# Changes to an antibody Fv against a DUF4873 domain-containing protein

Target, a DUF4873 domain-containing protein: MEDDGYDGPAVVIVGEERFATRARLLGQFQPLDGRYRWYGRLAADEALTRLVGDRGAAVILRTEEGFAEGRIGEPDLWNRYRIEGESAPPFHVPFGVEDVEPADDH

Starting Fv, with heavy (HC) and light (LC) chains each numbered sequentially: VH: QVQLVQSGAEVKKPGSSVKVSCKASGYTFTSSSIHWVRQAPGQGLEWIGVIFLKRGKIAYNQKFKGRATITADKSTSTAYMELSSLRSEDTAVYYCARAYFDPEEAYEVLDVWGQGTLVTVSS VL: QIQLTQSPSSLSASVGDRVTITCSASSSISYLYWYQQKPGKAPKAWIYKNSNLASGVPSRFSGSGSGTDYTLTISSLQPEDFATYYCQQQYNYQWTFGGGTKVEIK

Predicted complex (target, then binder):
Amino acid sequence: MEDDGYDGPAVVIVGEERFATRARLLGQFQPLDGRYRWYGRLAADEALTRLVGDRGAAVILRTEEGFAEGRIGEPDLWNRYRIEGESAPPFHVPFGVEDVEPADDH
Amino acid sequence: QVQLVQSGAEVKKPGSSVKVSCKASGYTFTSSSIHWVRQAPGQGLEWIGVIFLKRGKIAYNQKFKGRATITADKSTSTAYMELSSLRSEDTAVYYCARAYFDPEEAYEVLDVWGQGTLVTVSS
Amino acid sequence: QIQLTQSPSSLSASVGDRVTITCSASSSISYLYWYQQKPGKAPKAWIYKNSNLASGVPSRFSGSGSGTDYTLTISSLQPEDFATYYCQQQYNYQWTFGGGTKVEIK
């Protein structure tokens, strides 16, 4: 159970920009569509919020353990974004999901 | 002590495939990523792709999708790059390289390189 | 996809000369990297994040720039600086190198 998430340093990559942050992520299998979903929250970052605002963005989340495509939405009042993604998470999963990839991912 | 040792030079015919190996030592293989970069004679550097060894996540330069296949064997600490349907312009030195990732400063560099593997494609 | 154009493609200079190499990106980027390669050897990381010297790089080297225009400068060229220098960028995790600038000692 303790190994089913990530809590640590991360880099949010939005096009040409990189933002050092911390990410607190969890994930679970979604039986209905057969995909692994992962989600969590990024630490507050004013520069990321100035770039993305309320519009949201497709991002790459790079952790010490890997990377994955994800999406951020609207920030909270403290400039913290929720992030979510499907397929292989940017962290180690202790069982069975390491080979799950998005349909387009090579 | 950290090093990447690549397989030896190869001579190949057009239309064939080549598989270059890259054996890592002196660090925990699964703690980082291995990139592949090539350099044709007298030319610049060209990125082929990357494998993240912890999860096996792979990304390719779109130019090489469909021809390049990057794999790894964790039990031998060895990464591989295979290039298929070889043409004369694929003649190059092929390098593997380990990335250093600094999440606090938000940067990556290729800090340890293999010695390179010359692949010559000729009729 | 970001294209990096280096100039000049080659140059000859005397020991003690100040040498400047440029790298232009096809669109704005935040972080540029430089690699040094000597004939018959693998490249070495030289400058990261625009201006930071990699370990062991002599202080006569410096990097600068922002947006689309970046430079590598050698304040007083030495015989061991004979090499080709490549700039590199990592936008959206698609890595590209510049074409290189060959520095020859006269």
């Amino acid at each position: 159970m303790e190994d089913d998430g990530y809590d640590g340093p991360a880099v949010v990559i939005v096009g040409e920009e990189r933002f050092a942050t911390r990410a607190r992520l969890l994930g679970q299998f979604q039986p209905l569509d057969g995909r692994y979903r992962w989600y969590g929250r990024l630490a507050a970052d004013e520069a990321l919020t100035r770039l993305v605002g309320d519009r949201g963005a497709a991002v790459i989340l790079r952790t010490e353990e890997g990377f994955a495509e994800g999406r951020i939405g609207e920030p909270d009042l403290w400039n913290r974004y929720r992030i979510e993604g499907e397929s292989a998470p940017p962290f180690h999963v202790p069982f069975g999901v390491e080979d799950v990839e998005p349909a387009d991912d090579h | 002590q950290v090093q990447l040792v690549q397989s030896g030079a190869e001579v190949k015919k057009p239309g064939s495939s080549v598989k270059v190996s890259c054996k890592a030592s002196g660090y925990t293989f699964t703690s980082s990523s291995i990139h592949w970069v090539r350099q044709a004679p007298g030319q610049g550097l060209e990125w082929i792709g990357v494998i993240f060894l912890k999860r096996g996540k792979i990304a390719y330069n779109q130019k090489f999708k469909g021809r390049a296949t990057i794999t790894a064997d964790k039990s031998t600490s060895t990464a591989y790059m295979e290039l298929s349907s070889l043409r004369s312009e694929d003649t190059a030195v092929y390098y593997c390289a380990r990335a250093y990732f600094d999440p606090e400063e938000a940067y990556e560099v290729l800090d340890v390189w293999g010695q390179g593997t010359l692949v010559t494609v000729s009729s | 996809q970001i294209q990096l154009t280096q100039s000049p493609s080659s140059l000859s200079a005397s020991v003690g000369d100040r040498v400047t190499i440029t790298c232009s990106a096809s669109s704005s980027i935040s972080y540029l990297y430089w690699y040094q390669q000597k004939p018959g050897k693998a490249p070495k990381a030289w400058i990261y994040k625009n201006s930071n010297l990699a370990s062991g790089v002599p202080s006569r080297f410096s990097g600068s720039g922002s947006g689309t225009d970046y430079t590598l400068t050698i304040s007083s060229l030495q015989p061991e600086d004979f090499a080709t220098y490549y700039c590199q960028q990592q936008y959206n995790y698609q890595w590209t190198f510049g074409g290189g600038t060959k520095v020859e000692i006269k």

All structures and outcomes here come from comparing computed models, and none is measured.

## LC isoleucine 29 to valine

Q: How does LC isoleucine 29 to valine rate as a change to binding?

A: Beneficial, by prediction, so this variant becomes the parent for the next comparison. Both residues only graze target Glu16, and neighbouring LC Ser30 loses a hydrogen bond to target Glu17. These contacts do not explain the gain.

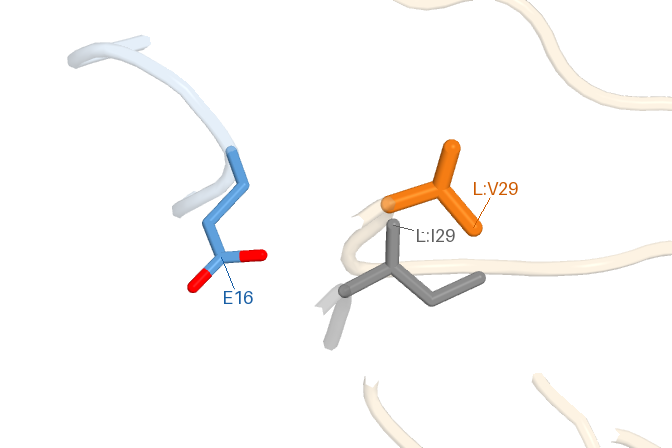
LC isoleucine 29 to valine beside target Glu16, with the old side chain gray, the new one orange and the target blue. Each close-up shows one of several predicted models, with close polar atoms joined by dashes; the text goes by what most predictions agree on, which may be fewer bonds.

## HC phenylalanine 101 to arginine

Q: How does the HC phenylalanine 101 to arginine variant bind compared with the parent?

A: Far more weakly, the model predicts. The ring lies against target Val11, Arg62, Thr63 and Glu64, whereas the variant cannot be placed reliably. A positive charge probably sits badly beside target Arg62.

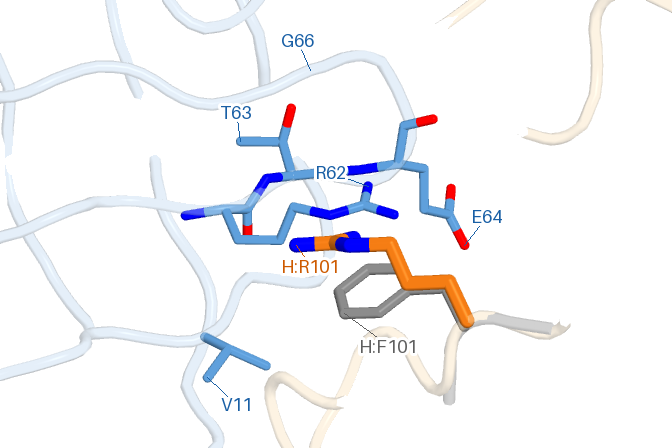
HC phenylalanine 101 to arginine, overlaid on the parent's pose near target Val11 and Arg62.

## LC serine 30 to leucine

Q: Could you tell me whether LC serine 30 to leucine improves affinity?

A: No, predicted affinity drops sharply, and no dependable pose emerges. In this parent, serine hydrogen-bonds to the backbone of target Glu16. Leucine's side chain cannot, which may explain the loss.

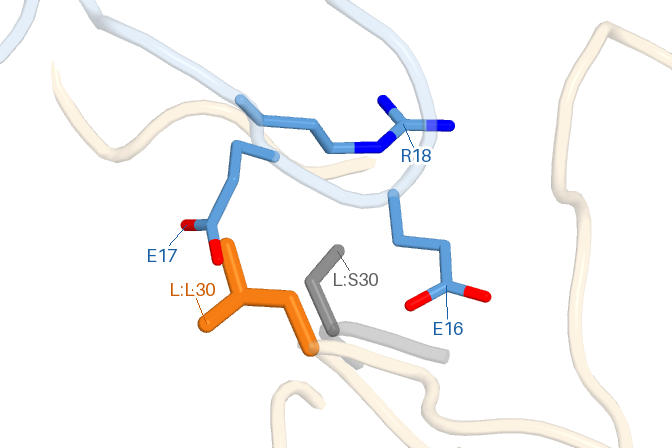
LC serine 30 to leucine, with target Glu16, Glu17 and Arg18.

## LC tyrosine 93 to arginine

Q: Is binding preserved on changing LC tyrosine 93 to arginine?

A: No, modelled binding is greatly reduced. Tyrosine rests against target Phe67, while the variant's placement is uncertain. A flexible cation seems a poor substitute in this aromatic pairing.

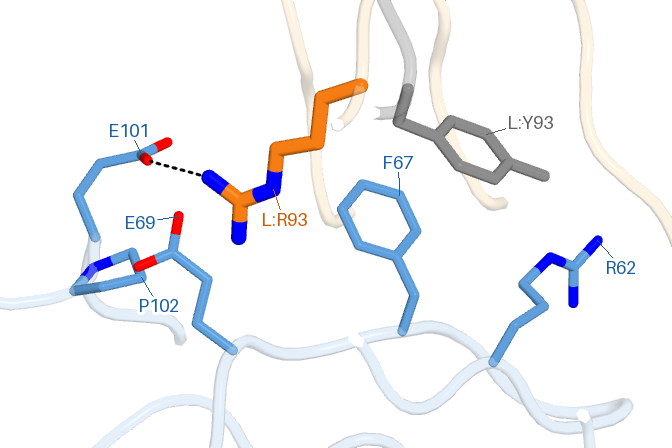
LC tyrosine 93 to arginine, with target Arg62, Phe67 and Glu69.

## LC valine 29 to glutamate

Q: How would you rate LC valine 29 to glutamate?

A: Neutral, by prediction, and the parent stays. Glutamate, like valine, hardly reaches target Glu16, which may be why its charge is tolerated. Elsewhere, LC Ser28 loses its hydrogen bond to that residue, and HC Arg55 gains contact with target Pro89.

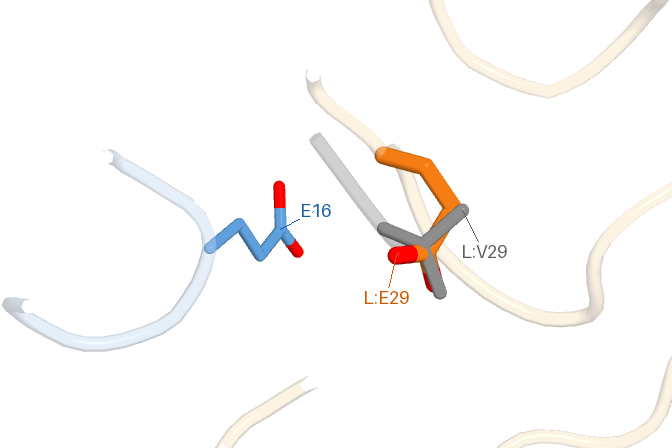
LC valine 29 to glutamate, with target Glu16.

## HC lysine 54 to asparagine

Q: How does binding compare with the parent's after changing HC lysine 54 to asparagine?

A: It is predicted to be about the same, and the change is not kept. Lysine leans on target Glu65, while asparagine only brushes target Glu65 and His92. The lysine's length and charge appear to add little here.

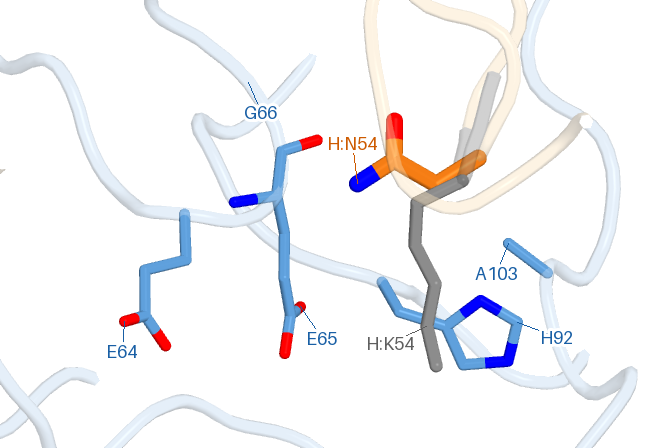
HC lysine 54 to asparagine, with target Glu64, Glu65 and His92.

## HC phenylalanine 101 to methionine and LC tyrosine 93 to phenylalanine

Q: Do HC phenylalanine 101 to methionine and LC tyrosine 93 to phenylalanine together improve affinity?

A: No, computed affinity falls steeply, leaving no trustworthy pose. The HC change removes the ring beside target Val11 and Arg62, and the LC change takes the hydroxyl from the ring against target Phe67. Either or both could be responsible.

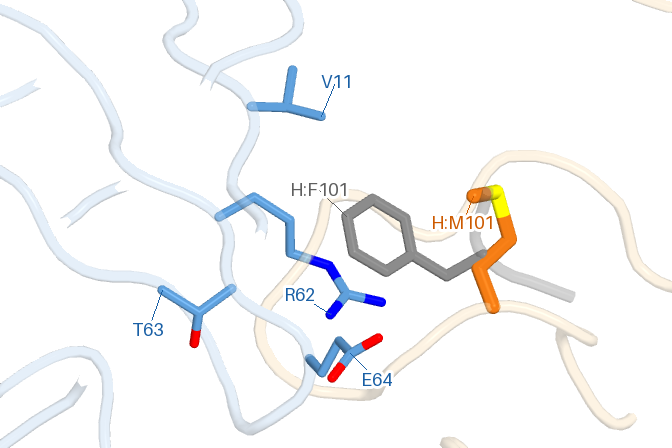
HC phenylalanine 101 to methionine, overlaid on the parent's pose near target Val11 and Arg62.

## HC phenylalanine 52 to lysine

Q: Is binding maintained with HC phenylalanine 52 to lysine?

A: No, it is predicted to be much weaker. Phenylalanine covers target Arg62, Gly66 and Phe67, and the variant finds no convincing fit. Lysine probably sacrifices that packing while bringing like charges together.

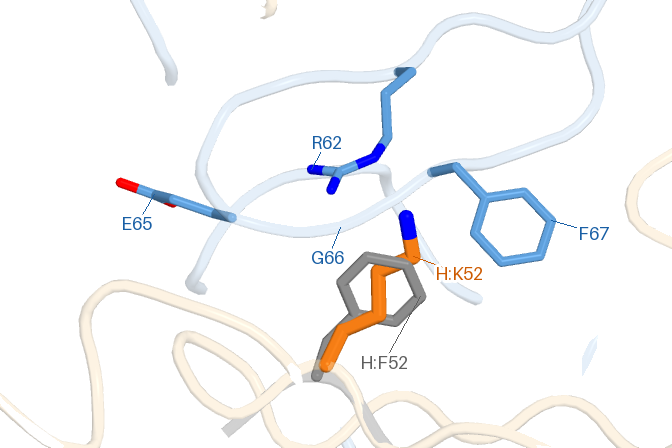
HC phenylalanine 52 to lysine, overlaid on the parent's pose near target Arg62, Gly66 and Phe67.

## HC alanine 106 to glutamate

Q: What is your verdict on HC alanine 106 to glutamate?

A: Very harmful, the prediction says. Alanine's methyl group meets target Val11, a nonpolar contact that may not accept a larger, charged group. The variant's own contacts cannot be assigned with confidence.

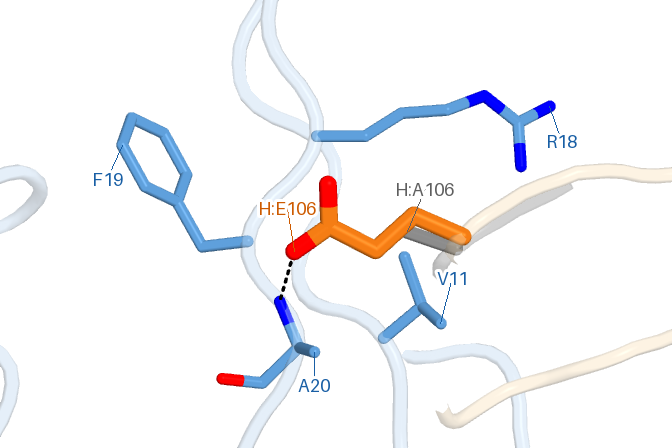
HC alanine 106 to glutamate, with target Val11, Arg18 and Ala20.

## LC tyrosine 31 to lysine

Q: How does the LC tyrosine 31 to lysine variant bind relative to the parent?

A: More weakly in the model, with its pose left in doubt. Tyrosine lies against target Arg18. An aromatic ring suits an arginine neighbour, whereas lysine would plausibly repel it.

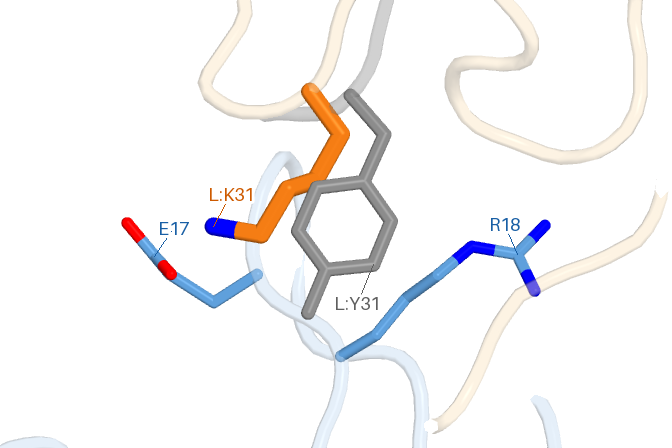
LC tyrosine 31 to lysine, with target Glu17 and Arg18.

## HC phenylalanine 101 to tryptophan

Q: Would you say that HC phenylalanine 101 to tryptophan improves affinity?

A: Yes, predicted affinity improves, and this becomes the parent. Tryptophan keeps the contacts with target Val11, Arg62, Thr63 and Glu64 and adds Ala10, so the broader ring probably covers this patch better. HC Lys54 also gains a salt bridge to target Glu64, and HC Arg55 meets target Glu65.

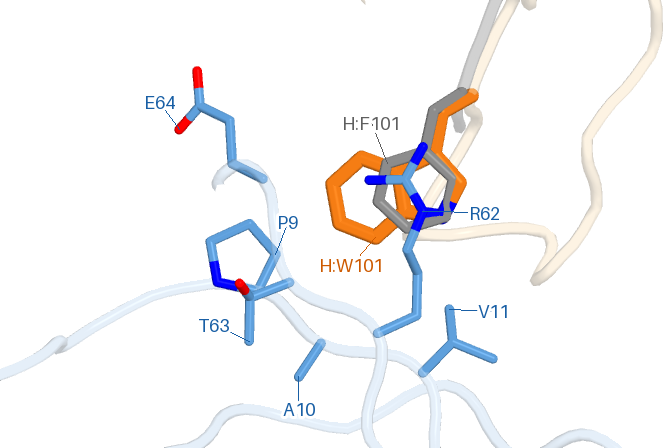
HC phenylalanine 101 to tryptophan, with target Ala10, Val11 and Arg62.

## LC serine 30 to leucine, alongside HC Trp101

Q: With HC Trp101 in place, does LC serine 30 to leucine preserve binding?

A: No, computed binding is again greatly reduced. Serine nestles against target Glu16 and hydrogen-bonds to its backbone, while leucine merely skims target Glu16 and Arg18. The larger side chain apparently cannot reproduce that close polar fit.

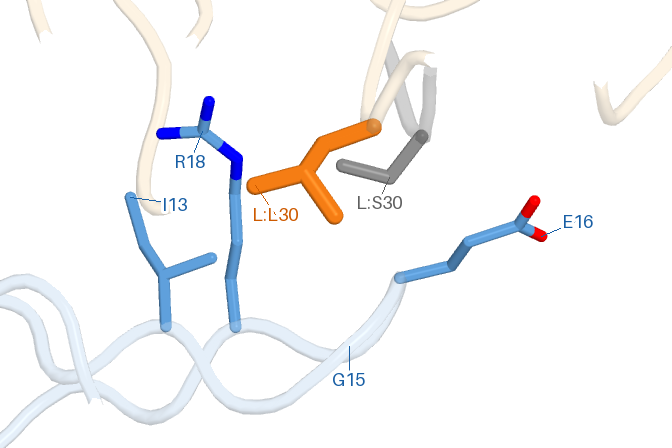
LC serine 30 to leucine, with the parent overlaid on the new pose near target Glu16 and Arg18.

## LC serine 30 to lysine

Q: How should we rate LC serine 30 to lysine?

A: Harmful, by prediction. Lysine touches target Glu16 and forms a salt bridge with target Glu17, and LC Gln90 gains a backbone hydrogen bond to target Arg18. These additions seem not to repay the loss of serine's small size and its bond to the target backbone.

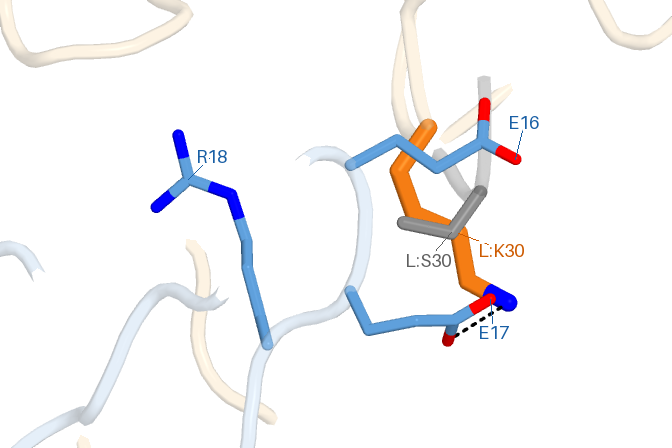
LC serine 30 to lysine, with target Glu16, Glu17 and Arg18.

## HC glutamate 108 to methionine

Q: How does the HC glutamate 108 to methionine variant compare with the parent?

A: It is expected to bind far more weakly, and its position on the target is unresolved. Glutamate forms a salt bridge with target Arg62. Uncharged methionine cannot, which suggests that this pairing matters.

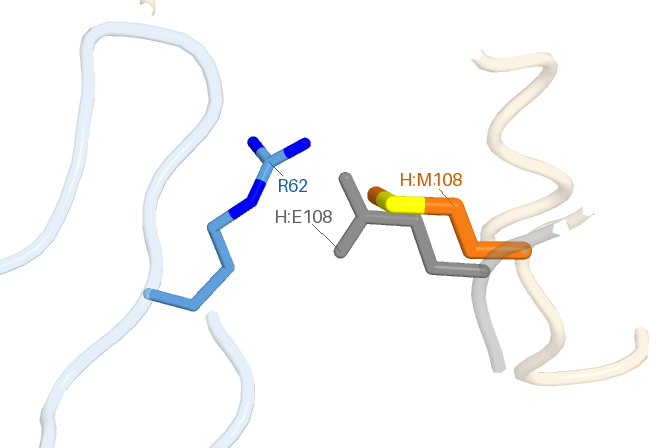
HC glutamate 108 to methionine, overlaid on the parent's pose near target Arg62.

## HC arginine 55 to serine

Q: Can you tell me whether HC arginine 55 to serine improves affinity?

A: Yes, predicted affinity improves greatly, making this the parent. Arginine rests against target Glu65 and His92. With serine the pose shifts: both its backbone and its side chain hydrogen-bond to the backbone of target Glu65, and it contacts target Phe91.

HC Lys54 trades its salt bridge with target Glu64 for packing and a backbone hydrogen bond to target His92, while LC Tyr93 gains a hydrogen bond to target Arg62. The smaller residue may let its loop, CDR-H2, settle more snugly.

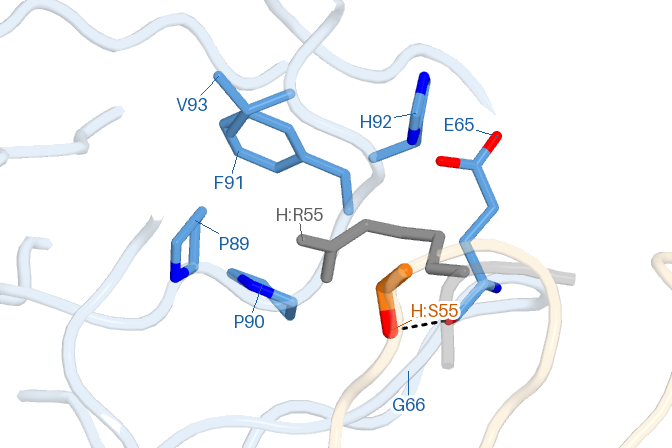
HC arginine 55 to serine, with target Glu65, Phe91 and His92.

## HC tryptophan 101 to glutamate

Q: Is binding preserved in the HC tryptophan 101 to glutamate variant?

A: No, modelled binding falls a long way, with no clear pose. Tryptophan spans target Ala10, Val11 and Arg62 through Glu64. Both charges have now fared badly here, suggesting that the patch needs an aromatic surface.

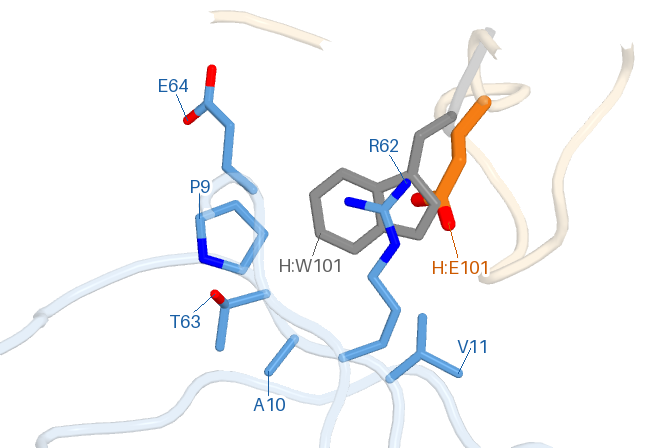
HC tryptophan 101 to glutamate, overlaid on the parent's pose near target Val11, Arg62 and Glu64.

## HC lysine 54 to threonine and HC alanine 106 to tyrosine

Q: How do HC lysine 54 to threonine and HC alanine 106 to tyrosine rate together?

A: Very harmful in the model, which cannot settle on a complex. In the parent, the lysine contacts target Glu65 and His92, and the alanine contacts target Val11. Tyrosine might crowd its site, or threonine might disturb CDR-H2, but the effects cannot be separated.

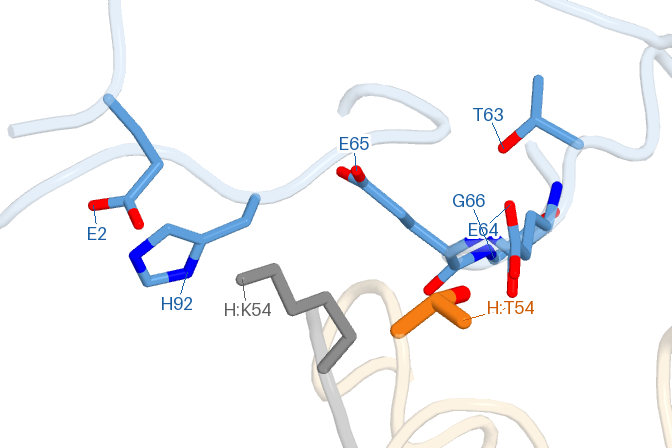
HC lysine 54 to threonine, overlaid on the parent's pose near target Glu65 and His92.

## LC serine 28 to glutamate and LC glutamine 90 to aspartate

Q: With LC serine 28 to glutamate and LC glutamine 90 to aspartate, how does binding compare with the parent's?

A: It is predicted to be tighter, and both changes are kept. LC Asp90 forms a salt bridge with target Arg18, which glutamine scarcely reaches. LC Glu28 replaces serine's hydrogen bond to target Glu16 with packing that brings two negative charges close.

HC Ala106 gains packing and a backbone hydrogen bond to target Arg18, while HC Trp101 loses contact with target Ala10. The gains around the arginine may outweigh the repulsion, but neither change is tested alone.

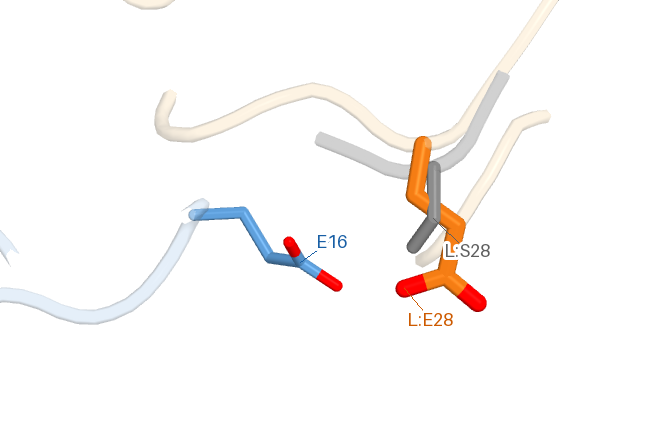
LC serine 28 to glutamate, with target Glu16.

## What this target wants from a binder

The best design overall carries HC Ser55 and Trp101 with LC Glu28, Val29 and Asp90, and is predicted to bind far better than the start.

Its sequence: VH: QVQLVQSGAEVKKPGSSVKVSCKASGYTFTSSSIHWVRQAPGQGLEWIGVIFLKSGKIAYNQKFKGRATITADKSTSTAYMELSSLRSEDTAVYYCARAYWDPEEAYEVLDVWGQGTLVTVSS VL: QIQLTQSPSSLSASVGDRVTITCSASSEVSYLYWYQQKPGKAPKAWIYKNSNLASGVPSRFSGSGSGTDYTLTISSLQPEDFATYYCQQDYNYQWTFGGGTKVEIK

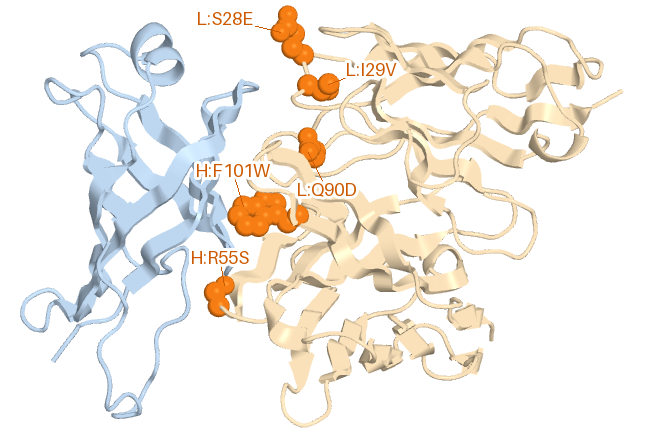
The whole final complex, with the target pale blue, the binder pale orange and side chains that differ from the start as orange spheres.

The predictions favor aromatic side chains around target Val11, Arg62 and Phe67: HC Phe52, LC Tyr93 and, at HC 101, tryptophan over phenylalanine. They also favor an acidic partner for target Arg62 at HC 108, and a small polar residue at HC 55 that can bond to the backbone of target Glu65.

Near target Glu16 and Arg18, they favor serine at LC 30 and tyrosine at LC 31. An acid at LC 90 looks useful too, though only as part of a tested pair. Alanine remains the preferred choice at HC 106. LC 29 prefers valine to isoleucine and tolerates glutamate, while HC 54 tolerates asparagine in an earlier parent.

The models argue against replacing the interface's rings with charged residues, enlarging LC Ser30, putting an acid at HC 106, or removing the charge of HC Glu108.